Antibody recognition of a GNAT family protein

The target is a GNAT family protein from Phenylobacterium sp.: MITDPPQVHGFELRALEESDAPGLLDLFSDPEVCAFMDIEPLQTEFEALDIIDWAQAQAAQGVGVRWGVRQAGAPRLIGTVGFNRIERSRGRWGEIAYDLARDQWGRGVMSAILPAILARGFKDWELLRLEAMVTAGNTRSCTLLQRMGFRQEGVLARRGYWKGRAWDQLVFARLAD

The starting antibody Fv, with heavy (HC) and light (LC) chains each numbered sequentially, is: VH: EVQLEQSGAELMKPGASVKISCKATGYISMLFAIEWIKQRPGHSLEWIGEIRFINQKAYYNEKVKGKVTFTADASSNTAYMQLSSLTSEDSAVYYCARFHQGISYWGQGTTLTVSS VL: DIELTQSPATLSVTPGDSVSLSCRASQSVKNAVHWYQQKSHESPRLLIKYASELSSGIPSRFSGSGSGTDFTLSINSVETEDFGVYFCQQILMRHKTFGGGTKLDIK

All structures and changes in binding described here come from computation, not from measurement.

The first variant changes LC arginine 94 to asparagine, and predicted binding is far weaker. In the starting design, this CDR-L3 arginine lies against Phe46 and forms a salt bridge with Asp50, both on a target helix. Asparagine is short and neutral, so it probably can do neither job, and the variant cannot be placed reliably on the target. The starting design remains the reference.

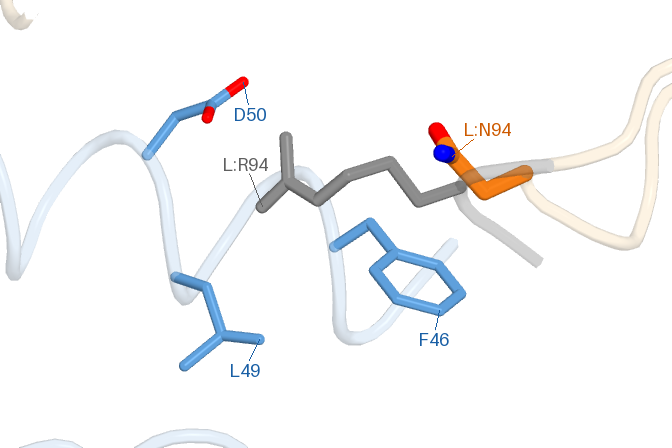
LC arginine 94 to asparagine near target Phe46, Leu49 and Asp50, with the old side chain gray, the new one orange and target residues blue. Throughout, dashed lines are the polar contacts of just the one model drawn; the text follows the consensus of the predictions, so the two can differ.

HC methionine 30 to lysine, together with HC isoleucine 54 to phenylalanine, is computed to be favorable. In CDR-H1, Lys30 rests on target Trp54 as methionine did. In CDR-H2, isoleucine reached only Trp54, whereas the broader phenylalanine ring also covers target Asp53 and Ala57. HC Leu31 joins the packing on Trp54, although HC Asn55 loses its hydrogen bond to Asp53. Fuller coverage of the helix may explain the gain, but neither substitution can be credited alone. Both enter the reference.

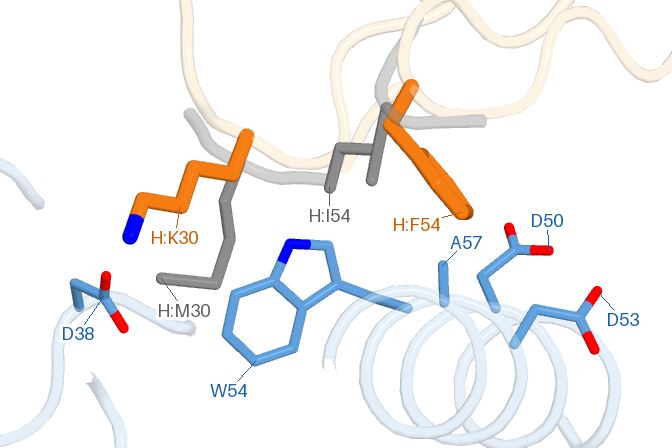
HC methionine 30 to lysine and isoleucine 54 to phenylalanine, with target Asp38, Asp53, Trp54 and Ala57.

With LC isoleucine 91 to leucine, the design scores below the reference. Either isomer at this CDR-L3 position only grazes target Thr44 and Phe46, so the contacts offer no explanation. Isoleucine stays.

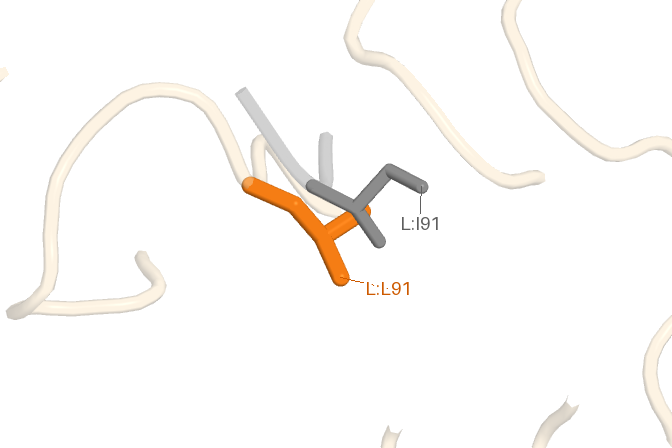
LC isoleucine 91 to leucine, with no target residue near enough to be drawn.

Pairing LC leucine 92 to isoleucine with LC arginine 94 to lysine is expected to reduce affinity. Of leucine's faint contacts with target Gln43, Thr44 and Phe46, isoleucine keeps only the last. Lysine preserves the positive charge but loses the salt bridge to target Asp50 and most of the contact with Phe46. HC Arg52 also stops packing on Asp50, while HC Glu1 meets target Tyr161. Arginine's reach and flat guanidinium group may matter at LC 94, though the pairing leaves this uncertain. Neither substitution is kept.

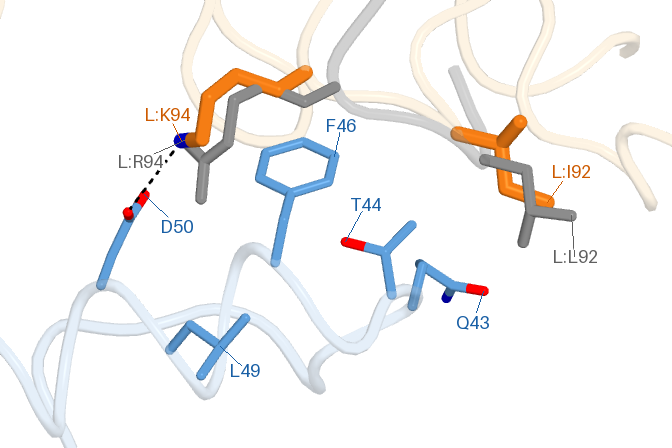
LC leucine 92 to isoleucine and arginine 94 to lysine, with target Gln43, Thr44, Phe46 and Asp50.

Next come HC leucine 31 to phenylalanine and HC phenylalanine 54 to isoleucine, which together score far below the reference. Phe31 spreads beyond target Trp54 to Ile39, Asp50 and Ile51. Ile54 retains Trp54 and gains a backbone hydrogen bond to target Gln61, but gives up Asp53 and Ala57. Salt bridges appear from HC Lys30 to target Asp38 and LC Lys30 to target Glu45, yet Asp50 loses its bridge with LC Arg94 and its packing with HC Arg52. The antibody appears to shift, and the new contacts seem a poor trade. The pair is dropped.

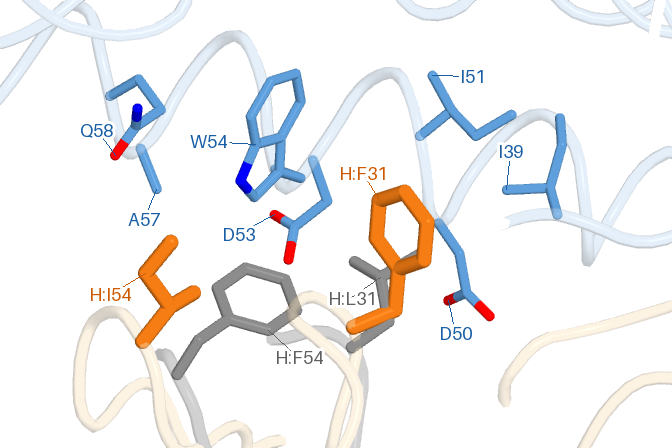
HC leucine 31 to phenylalanine and phenylalanine 54 to isoleucine, with target Ile39, Asp50, Ile51, Asp53, Trp54 and Ala57.

Combining HC leucine 31 to glycine with LC methionine 93 to valine is computed to be strongly unfavorable. Leu31 had packed on target Trp54, while Met93, in CDR-L3, only brushed target Phe46. No dependable arrangement of the complex emerges. Glycine removes a hydrophobic side chain and may loosen CDR-H1, but the valine could also contribute. The reference stands.

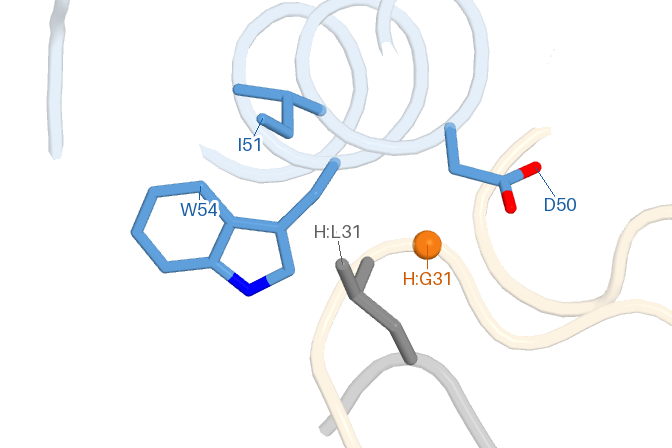
HC leucine 31 to glycine, with target Asp50, Ile51 and Trp54.

Changing HC tyrosine 27 to isoleucine leaves predicted binding essentially unchanged. In the reference, this CDR-H1 tyrosine makes only glancing contact with Tyr161, on a target strand. Isoleucine packs there more closely, to no evident benefit, and tyrosine is retained.

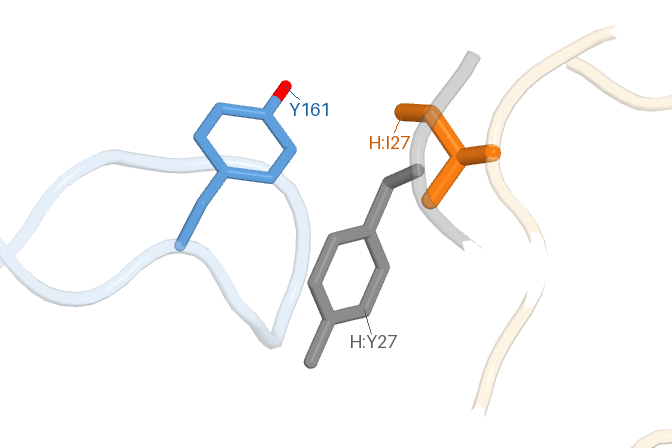
HC tyrosine 27 to isoleucine, beside target Tyr161.

HC phenylalanine 54 to valine is expected to reduce affinity sharply. The ring had spanned target Asp53, Trp54 and Ala57, and with valine the binding mode becomes uncertain. Valine is also hydrophobic, so this single substitution suggests that size and shape matter here. Phenylalanine remains.

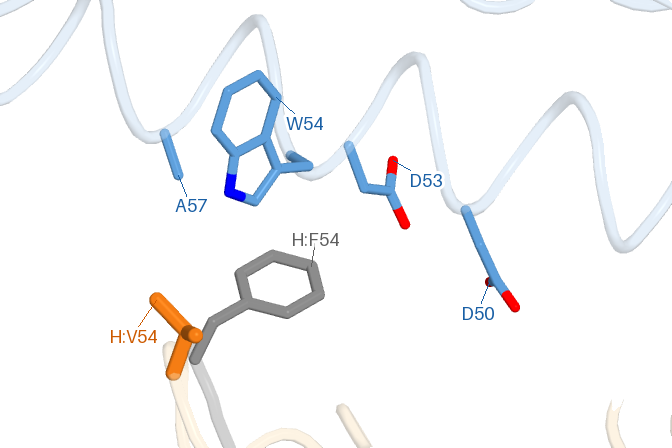
HC phenylalanine 54 to valine, overlaid on the reference pose, with target Asp53, Trp54 and Ala57.

For LC tyrosine 50 to valine, predicted binding is weaker. The CDR-L2 tyrosine lies against Gln43 in a target loop, which valine scarcely reaches. An aromatic face probably suits the flat glutamine amide, and new packing of HC Leu31 on target Ile51 does not make up the difference. The substitution is discarded.

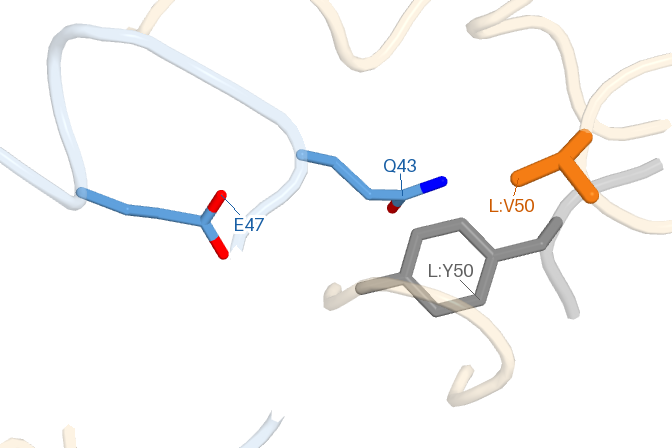
LC tyrosine 50 to valine, with target Gln43 and Glu47.

The variant carrying LC asparagine 31 to tryptophan scores far below the reference. This CDR-L1 asparagine sits at the edge of the interface, just touching target Gln43. The bulky indole may crowd that edge, but there is no trustworthy model of the complex to confirm it. Asparagine is kept.

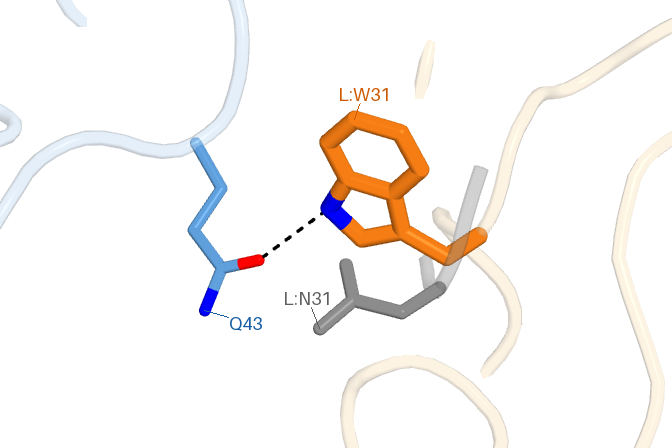
LC asparagine 31 to tryptophan, beside target Gln43.

HC phenylalanine 54 to threonine with LC tyrosine 50 to threonine gives much weaker predicted binding. Small polar side chains replace the rings that covered target Asp53, Trp54 and Ala57 on the helix and Gln43 in the loop, and no convincing pose is found. The result agrees with the valine variants at both positions, though the two effects cannot be separated. Both rings stay.

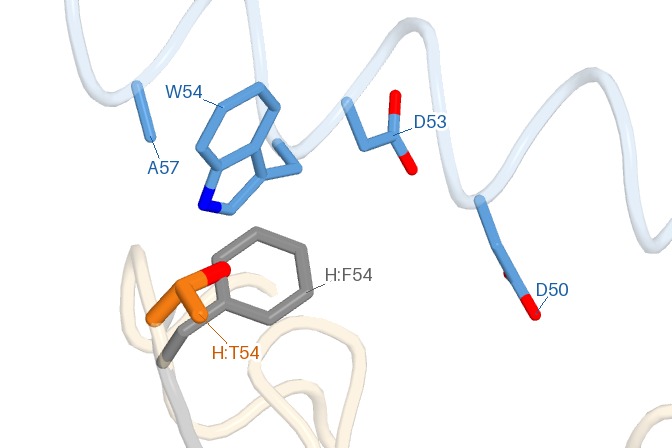
HC phenylalanine 54 to threonine, with target Asp53, Trp54 and Ala57.

HC lysine 30 to arginine plus HC phenylalanine 54 to methionine is computed to be highly unfavorable. Both original residues pack on target Trp54, and the variant's position on the target is unresolved. Arginine conserves charge and methionine conserves hydrophobicity, but a flexible chain may be a poor stand-in for a flat ring, or arginine may fit badly. Neither is carried forward.

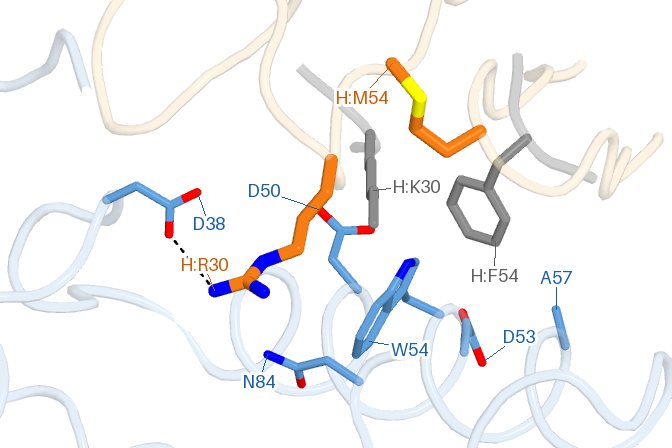
HC lysine 30 to arginine and phenylalanine 54 to methionine, with target Asp38, Asp53, Trp54 and Ala57.

Introducing LC tyrosine 50 to lysine and LC methionine 93 to phenylalanine is expected to reduce affinity. Lysine has little of tyrosine's contact with target Gln43, and Phe93 is as marginal to target Phe46 as methionine was. HC Tyr27 gains hydrogen bonds to target Glu40 and the Lys163 backbone, but HC Leu31 leaves target Trp54, and HC Phe54 leaves Asp53 and Ala57. The lost packing plausibly outweighs the new bonds. The reference is unchanged.

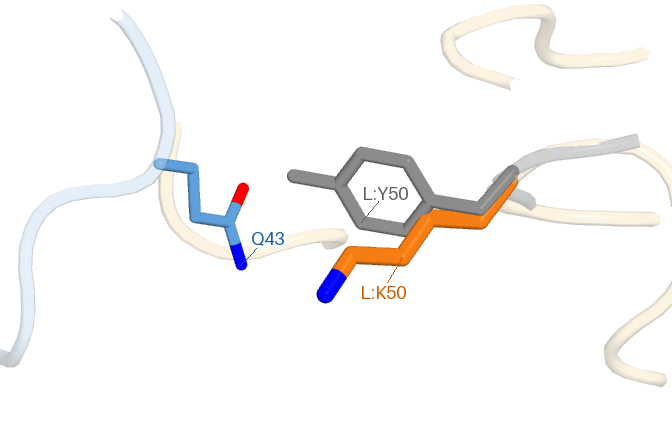
LC tyrosine 50 to lysine beside target Gln43, with the reference antibody overlaid on the new pose.

With LC leucine 92 to glutamine, predicted binding is stronger. Like leucine, glutamine only skims target Thr44 and Phe46, and the slight contact with Gln43 disappears. The gains lie elsewhere: HC Lys30 forms a salt bridge with target Asp38, while HC Tyr27 and LC Arg94 hydrogen-bond to the backbones of target Tyr161 and Phe46, respectively. The effect therefore seems indirect, perhaps a small reseating of the antibody. This variant becomes the reference.

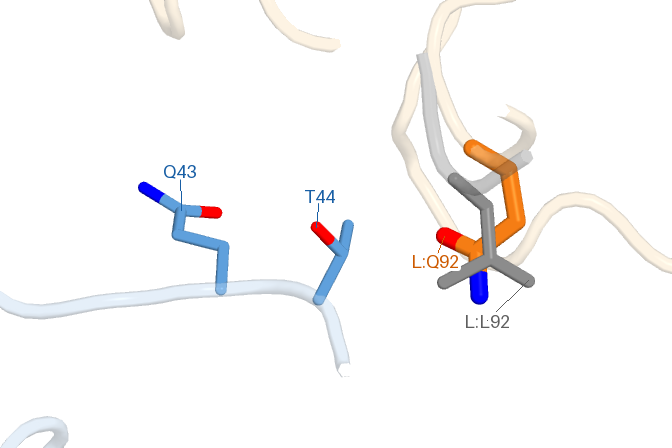
LC leucine 92 to glutamine, with target Gln43 and Thr44.

HC arginine 52 to lysine is expected to enhance affinity. Both residues, in CDR-H2, pack against target Asp50 and form a salt bridge with it, so the contacts do not account for the gain. Lysine may simply fit more easily around an aspartate shared with LC Arg94. The substitution is adopted.

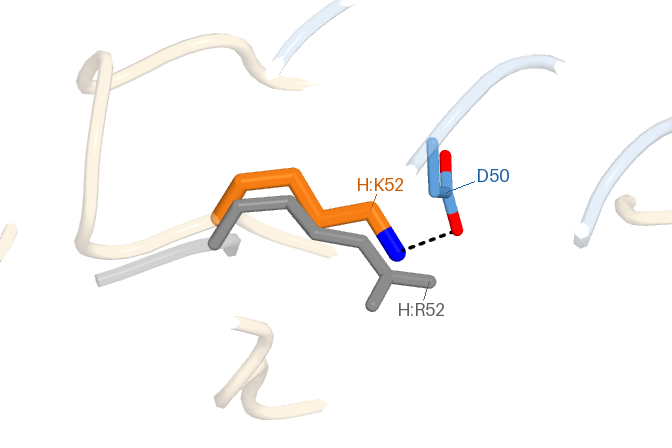
HC arginine 52 to lysine, beside target Asp50.

The best design thus carries HC Lys30, Lys52 and Phe54 and LC Gln92. Its predicted binding is far stronger than that of the starting design, and its interface is modelled with confidence.

Its sequence is: VH: EVQLEQSGAELMKPGASVKISCKATGYISKLFAIEWIKQRPGHSLEWIGEIKFFNQKAYYNEKVKGKVTFTADASSNTAYMQLSSLTSEDSAVYYCARFHQGISYWGQGTTLTVSS VL: DIELTQSPATLSVTPGDSVSLSCRASQSVKNAVHWYQQKSHESPRLLIKYASELSSGIPSRFSGSGSGTDFTLSINSVETEDFGVYFCQQIQMRHKTFGGGTKLDIK

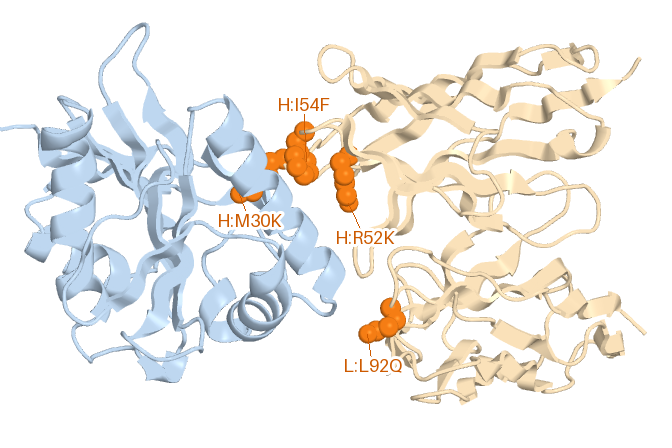
The final complex, with the target pale blue, the antibody pale orange and side chains that differ from the start shown as orange spheres.

The predictions favor a binder that meets the target's acidic residues with positive charge and covers the adjoining helix surface. Target Asp50 pairs with HC Lys52 and LC Arg94, despite the like charge of nearby HC Glu50. Lysine is preferred at HC 52, whereas LC 94 does best with arginine, which also engages target Phe46. Target Asp53 takes a salt bridge from HC Lys57 and a hydrogen bond from HC Tyr59, and target Asp38 pairs with HC Lys30. Target Trp54 is best covered by the ring of HC Phe54, with HC Leu31 and Lys30 alongside. Along the target's loop, LC Tyr50 supplies an aromatic face for Gln43, and HC Gln101 packs on Glu40 while hydrogen-bonding to the Pro41 backbone and to Glu47 on the helix.

At the margins, the predictions favor glutamine at LC 92 and isoleucine at LC 91, and accept tyrosine or isoleucine at HC 27. They argue against losing the rings at HC 54 and LC 50, shortening LC Arg94, adding a bulky ring at LC 31, or gaining outlying contacts at the expense of those around target Asp50 and Trp54.